# Design review: a minibinder against an ABM domain-containing protein

The target is an ABM domain-containing protein from Actinomycetota, and the sequence used here may be a single domain of it.

Target sequence: MFIQVVQGRVSDEEGLRRCMDRWAEELQPGATGFLGSTRGMSDDGTFIVVARFESEEAARRNSERPEQGAWWAETERCFEGPVSFMDCPEVTEWLGGGSDDAGFVQIMEGHTSDAARMREVLTQAGDQVHQLRPEIVGGTLATDDGGGYVETVYFTSEAEARAHEKIEIPDDLRSLFEEEGRLMGEVSYFDLHEPMLVTARRN

The starting design is a helical minibinder of 70 residues: MFFIILSFALFVNNPEAREEFREYFRERYGDPSDEDIRDFFFDPEVAGDPEFQEFFYSLRRRLRRERRER

In silico complex, binder last:
């Protein structure tokens, strides 16, 4: 699996929604190897797309389509300032990855000195975290070649995510959380209160 | 639960945030050591406190805004 993260500050939110709807209707059918996306607006006006592909080659073929380029040229105008692209060839899924039934998504971005250990901690903690916090229904950790990471966590709702902090944390899970926190470094973090979730249909 | 990881990560990795957390806890829990403050992040009564959650979200928003302006 390959993840591309696209994000930027939005100046034309309505126009962006129209462009995203057009991509889904007109371009998605030809996006061979596209698995789906998680998209949304954060409180500071940043729009984030976590696009999932079967492989880096599938993502590259999609980006090379002339119609994809034409679509992007129009869509780019909805953003104020630069749009960043982050290509993540290493993806670790937690609880089967993303969920189209999520009502809230939290995205965390940063740089780590040990991406392999960060993936191990996530894998070790995942089932226990779900047992303690059933509102956490899945997630992904995507890393690039330079230690950049994007972690996406899927929740049933924001209200449940905040309400369940009163559960006692087992000592071994606490140790994993402390290690994860140190590995994450300075975290940029984005709440998608109304996430737009797509799983690609098989035709 | 990810609020716990994120608040702890901010405490251990950002010196300016660390001072904000010390002031928050000093006002409410006497004069706790940094070791005591680390324990607070994993205490369900503290992590689940709406006042603490609001403090964390407000701090994060301010620091994110300041980083963007730099």
């Amino acid at each position: 699996m390959f993840i591309q993260v696209v994000q930027g500050r939005v100046s034309d939110e309505e126009g962006l929604r129209r462009c995203m709807d057009r991509w889904a209707e007109e371009l998605q059918p030809g996006a061979t190897g596209f698995l789906g996306s998680t998209r949304g607006m954060s409180d500071d006006g940043t729009f984030i797309v976590v696009a999932r592909f079967e492989s880096e080659e599938a993502a590259r073929r999609n980006s090379e389509r002339p119609e994809q380029g034409a679509w992007w040229a129009e869509t780019e105008r909805c953003f104020e300032g630069p749009v960043s692209f982050m290509d993540c060839p290493e993806v670790t899924e937690w609880l089967g990855g993303g969920s189209d039934d999520a009502g809230f998504v939290q995205i965390m971005e940063g740089h780590t000195s040990d991406a392999a250990r960060m993936r191990e901690v996530l894998t070790q903690a995942g089932d226990q975290v779900h047992q303690l916090r059933p509102e956490i229904v899945g997630g992904t950790l995507a890393t690039d070649d330079g230690g950049g990471y994007v972690e996406t966590v899927y929740f049933t709702s924001e209200a449940e995510a905040r309400a369940h902090e009163k559960i006692e944390i087992p000592d071994d899970l606490r140790s994993l959380f402390e290690e994860e926190g140190r590995l994450m470094g300075e975290v940029s973090y984005f709440d998608l209160h109304e996430p737009m979730l797509v799983t690609a249909r098989r035709n | 639960m990810f609020f716990i990881i994120l608040s702890f990560a901010l405490f251990v990795n950002n010196p300016e945030a660390r001072e904000e957390f010390r002031e928050y806890f000093r006002e409410r829990y006497g004069d706790p050591s940094d070791e005591d403050i680390r324990d607070f992040f994993f205490d369900p009564e503290v992590a689940g406190d709406p006042e603490f959650q609001e403090f964390f979200y407000s701090l994060r928003r301010r620091l994110r805004r300041e980083r963007r302006e730099r």

The site centers on a target helix that carries Arg174, Phe177, Glu178, Gly181 and Arg182. Beside it, the target's strands present a hydrophobic patch that includes Met108, Val153 and Phe155. The target loop from His164 to Ile169 and the stretch from Gly185 to Tyr189 form the margins.

All structures and binding outcomes described here are computed, and none is measured.

## The first helix and the hydrophobic patch

Trial 1 makes I5V in the binder's first helix, and the variant is a poorer predicted binder than the starting design. Binder Ile5 rests against target Phe177 and Glu180. Valine keeps the branched shape but is one carbon shorter, so it may fall short of that surface. The variant cannot be placed reliably on the target, which leaves this an inference from the old contacts. Ile5 stays.

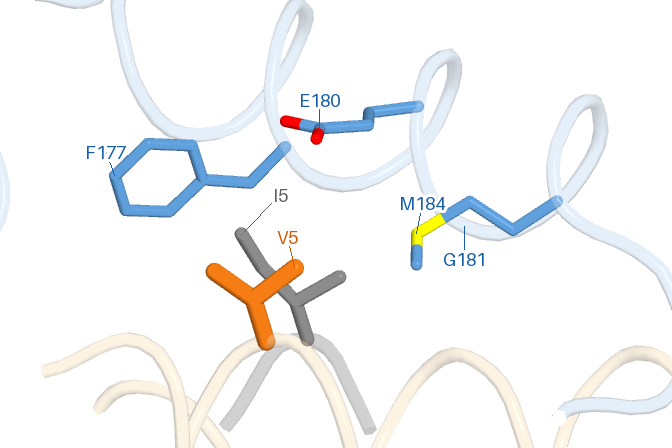
I5V beside target Phe177 and Glu180, with the old side chain in gray, the new one in orange and target residues in blue. Here and below, any dashes link polar atoms that lie close in one sampled model; only those that persist from model to model count as bonds in the text.

Trial 2 makes F2L at the start of the same helix and comes out ahead in the prediction. Binder Phe2 lies against target Trp94, Ile136 and Val153, whereas Leu2 keeps Val153 and trades the other two for Met108 and Phe155. The smaller, more flexible side chain plausibly fits the face of the strands better than a rigid ring. Elsewhere, binder Phe8 gains contact with target Arg182, and binder Tyr57 leaves target Arg162. F2L is carried forward.

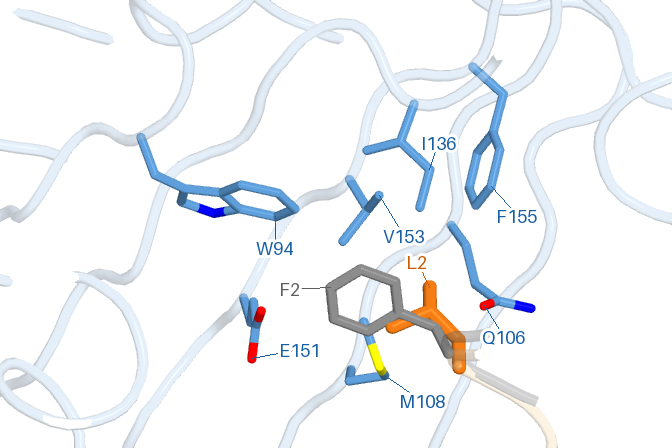
F2L among target Trp94, Met108, Ile136, Val153 and Phe155.

Trial 3 combines L2A with D39E in the third helix, giving a far poorer predicted binder than the best design so far. Binder Leu2 covers the hydrophobic patch, and binder Asp39 forms a salt bridge with target Arg174. Alanine probably leaves the patch underfilled, while glutamate keeps the charge but holds it farther out. No dependable complex emerges, and either mutation could be responsible. Both are dropped.

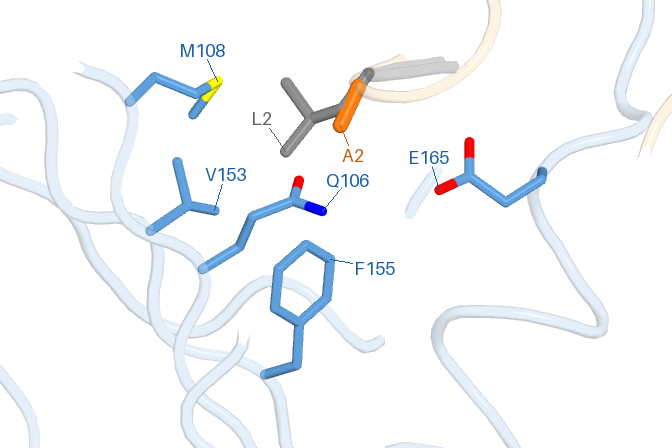
L2A with target Met108, Val153 and Phe155.

## Along the target helix and its neighboring loops

Trial 4 pairs N13L, at the end of the first helix, with R64F in the fifth, and falls far behind in the prediction. Binder Asn13 hydrogen-bonds to the backbone of target Gly181 and Gly185, and binder Arg64 to that of target Tyr189. Neither new side chain can make such bonds, which may leave those backbone groups without partners. The variant's placement is uncertain, and the two effects cannot be separated. Neither mutation is kept.

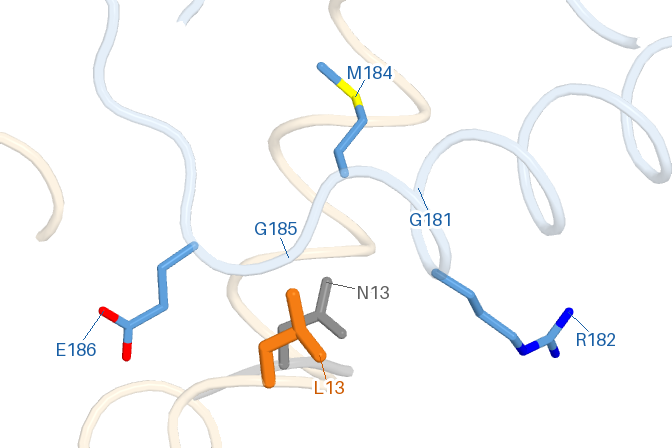
N13L laid onto the earlier design's pose, near target Gly181 and Gly185.

Trial 5, F42Y in the third helix, yields a poorer predicted binder. Binder Phe42 nestles against target Arg174, Phe177 and Glu178. Tyrosine adds only a hydroxyl, so the result suggests that the ring tip has little spare room or that a polar group is costly to bury there. Without a reliable bound structure, the cause remains open. Phe42 stays.

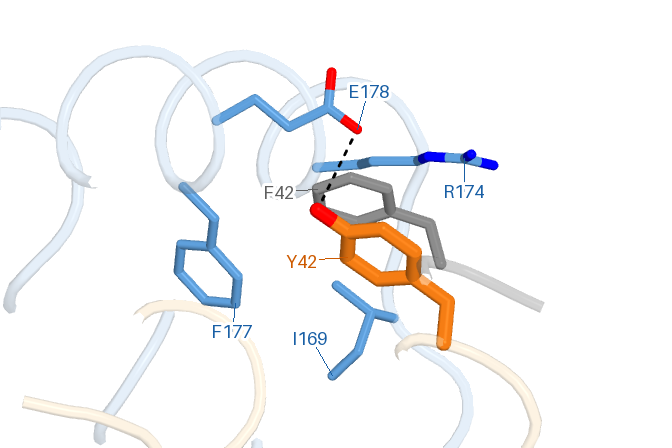
F42Y with target Ile169, Arg174, Phe177 and Glu178.

Trial 6 makes I4A and N13Q, both in the first helix, and the prediction puts it far behind. Binder Ile4 touches target Ile169, which alanine may be too short to reach. Glutamine preserves the amide of binder Asn13, but its extra methylene could misalign the hydrogen bonds to the target backbone. Both readings are tentative, since the mutations arrive together and no clear binding mode is found. The pair is discarded.

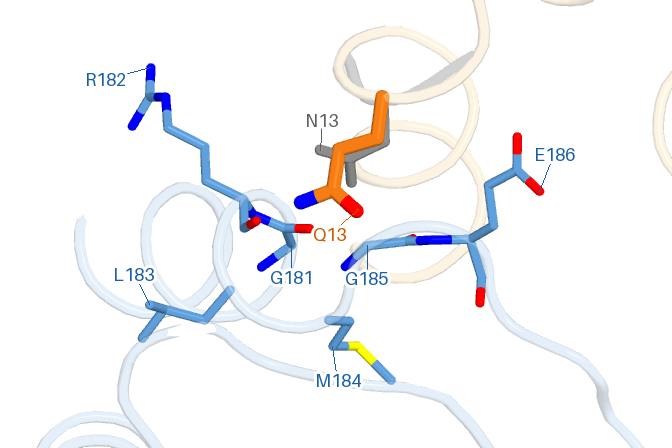
N13Q superimposed on the earlier design's pose, with target Gly181, Arg182 and Gly185.

Trial 7 joins F42N to P44A in the fourth helix, and the result is a much poorer predicted binder. Binder Phe42 gives the target helix a broad nonpolar surface that asparagine cannot supply. Binder Pro44 lies along target Lys166, Ile167 and Glu168, and alanine gives up both its ring and its restraint on the backbone. Either loss could explain why the variant has no well-defined position on the target. Neither mutation is retained.

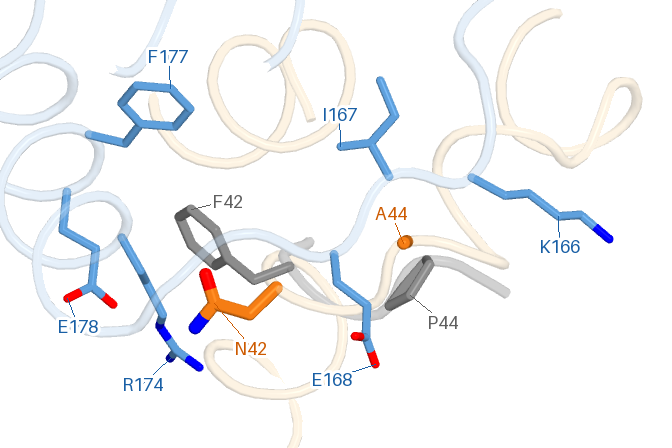
F42N and P44A laid onto the earlier design's pose, with target Lys166, Ile167, Arg174 and Phe177.

Trial 8 introduces A9E in the first helix and D39P in the third, and comes out far behind in the prediction. Binder Ala9 sits directly against target Gly181, a close approach that probably leaves no room for a charged glutamate. Proline at binder position 39 cannot form the salt bridge to target Arg174 and may distort its own helix. There is no trustworthy complex to show which matters more, and both are dropped.

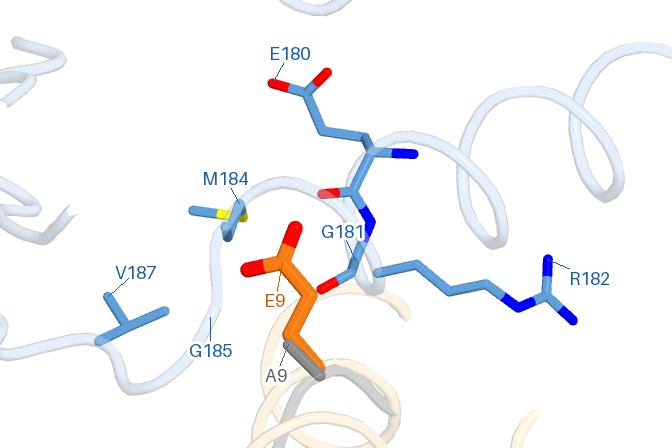
A9E overlaid on the earlier design's pose, near target Gly181, Met184 and Gly185.

Trial 9 changes neighboring residues with I4F and I5V, producing a poorer predicted binder. In the best design so far, binder Ile4 meets target Ile169 and binder Ile5 meets target Phe177, but the variant's contacts cannot be assigned with confidence. I5V alone is a setback in trial 1, so it may account for this result too, leaving the effect of the phenylalanine unknown. The design still carries only F2L.

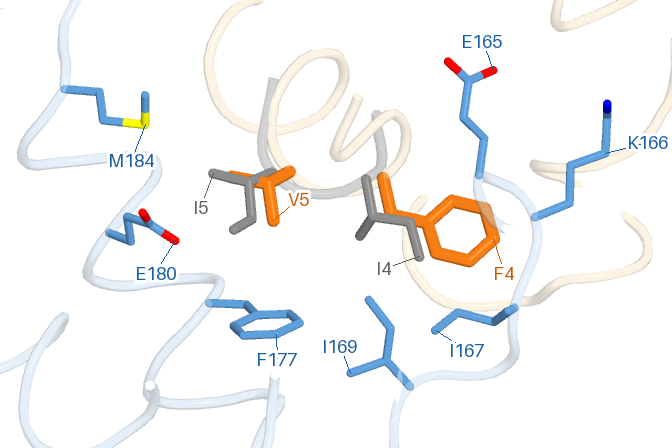
I4F and I5V with target Ile169, Phe177 and Glu180.

## The fifth helix and the periphery

Trial 10 makes F41L in the third helix and R64E in the fifth, and the variant is a far better predicted binder. Binder position 41 has no consistent contact with the target as either phenylalanine or leucine. Binder Arg64 hydrogen-bonds to the backbone of target Tyr189, while Glu64 only grazes target Ser188. These contacts do not explain so large a gain. Altered packing within the binder or the charge reversal might contribute, but neither mutation is tested alone. Both are carried forward.

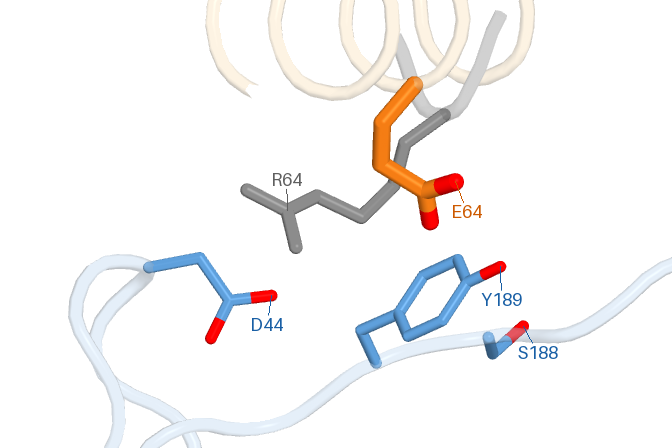
R64E with target Asp44, Ser188 and Tyr189.

Trial 11 places E16F in the second helix and comes out behind the best design so far in the prediction. Neither Glu16 nor Phe16 of the binder engages the target steadily. New packing appears elsewhere, with binder Phe8, Asn14 and Tyr57 meeting target Gly181, Glu186 and Tyr189 respectively, so the contacts offer no reason for the decline. Replacing a charge with an aromatic ring may affect the binder itself. Glu16 stays.

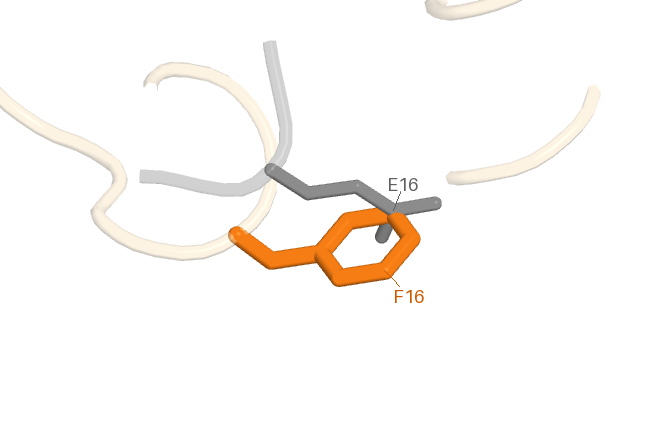
E16F, with no target residue near enough to be drawn.

Trial 12 combines I4E in the first helix with R60H in the fifth, and gives a better predicted binder. Binder Glu4 still touches target Ile169, presumably through its methylene groups, so this contact does not require a wholly nonpolar residue. Binder His60 keeps the packing that Arg60 makes with target Tyr189, but exchanges a salt bridge to target Asp191 for a hydrogen bond to the backbone of target Val187. Binder Arg67 also gains packing against target Glu186. The compact histidine may suit this margin better, although the credit cannot be divided. Both mutations are kept.

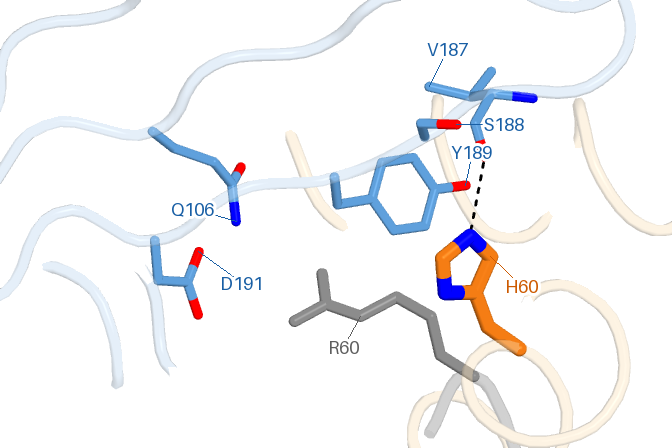
R60H beside target Val187, Tyr189 and Asp191.

## The first helix and its surroundings

Trial 13 makes A9L together with G48P in the fourth helix, and is a far poorer predicted binder than the best design so far. Binder Ala9 faces target Gly181, where leucine, like glutamate earlier, probably wedges the helices apart. Binder Gly48 only brushes target His164 and Lys166, but proline could strain the binder's backbone there. The variant has no convincing docked arrangement, and either change may be the cause. Both are set aside.

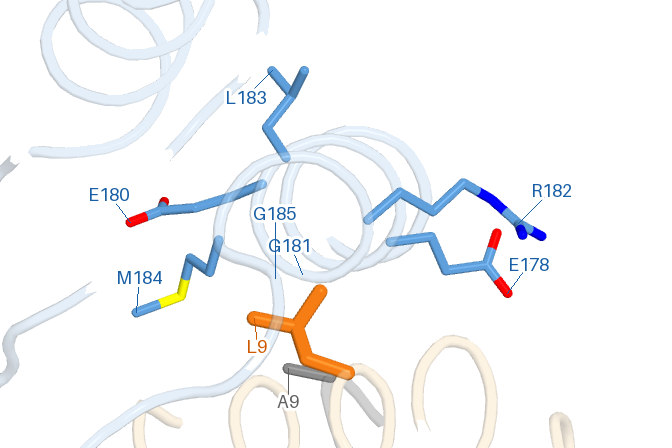
A9L laid onto the earlier design's pose, among target Glu180, Gly181 and Met184.

Trial 14 pairs M1V at the amino terminus with R38Y in the third helix, and comes out about level in the prediction. Binder Met1 lies against target Val129 and Phe177, whereas Val1 touches target Met108 and makes a backbone hydrogen bond to target Gln106. Binder Tyr38 skims target Arg174 and Arg182, removing the positive charge that Arg38 holds close to the latter. Binder Phe3 picks up target His164, but binder Gln53 loses its hydrogen bond to that residue and binder Leu6 loses target Met108. The gains and losses may cancel, and neither mutation is adopted.

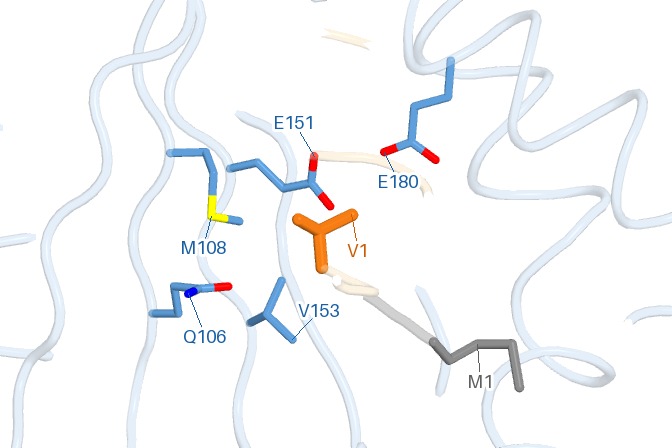
M1V with the old binder laid onto the new pose, near target Gln106 and Met108.

Trial 15 makes I5Y and N13L in the first helix and lands far behind in the prediction. Tyrosine may be too bulky for the place binder Ile5 occupies against target Phe177 and Glu180. Leucine again cannot reproduce the hydrogen bonds from binder Asn13 to target Gly181 and Gly185. The modelled complex is too uncertain to distinguish these explanations, and both mutations are dropped.

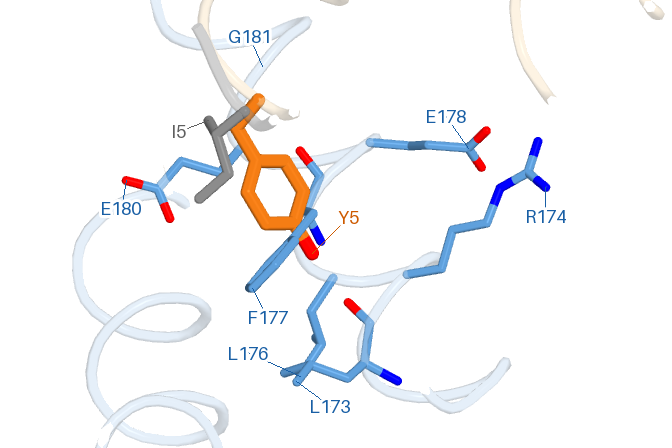
I5Y superimposed on the earlier design's pose, with target Leu176, Phe177 and Glu180.

## The whole interface

The best design overall comes from trial 12. It carries F2L, I4E, F41L, R60H and R64E, and is a far better predicted binder than the starting design, with a confidently modelled interface.

Final sequence: MLFEILSFALFVNNPEAREEFREYFRERYGDPSDEDIRDFLFDPEVAGDPEFQEFFYSLHRRLERERRER

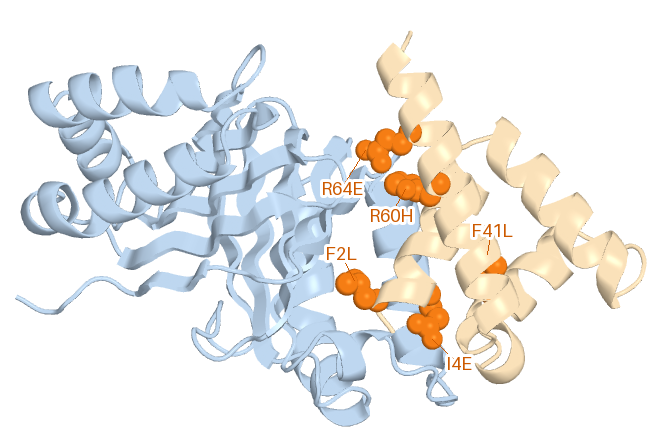
The final complex, with the target in pale blue, the binder in pale orange and side chains that differ from the start as orange spheres.

The predictions favor closely sized nonpolar side chains at the center of the site. Single mutations give the clearest evidence. Binder position 2 does better with leucine than phenylalanine on the hydrophobic patch, position 5 with isoleucine than valine against target Phe177, and position 42 with phenylalanine than tyrosine on the target helix.

Paired mutations suggest, less firmly, keeping the binder's small Ala9 opposite target Gly181, its Asn13 for hydrogen bonds to the target backbone, its Asp39 opposite target Arg174 and its Pro44 against the target loop. At the margins, the favored design is polar, with binder Glu4 beside target Ile169, and binder His60 and Glu64 hydrogen-bonding to target Val187 and Ser188 in the final model. Binder Leu41 and Glu64 are best kept together, since their large predicted gain belongs to the pair.

The predictions disfavor variants that add bulk at binder position 9, replace Asn13, trim the contacts at positions 2, 4 or 44 to alanine, put proline at positions 39 or 48, or place phenylalanine at position 16.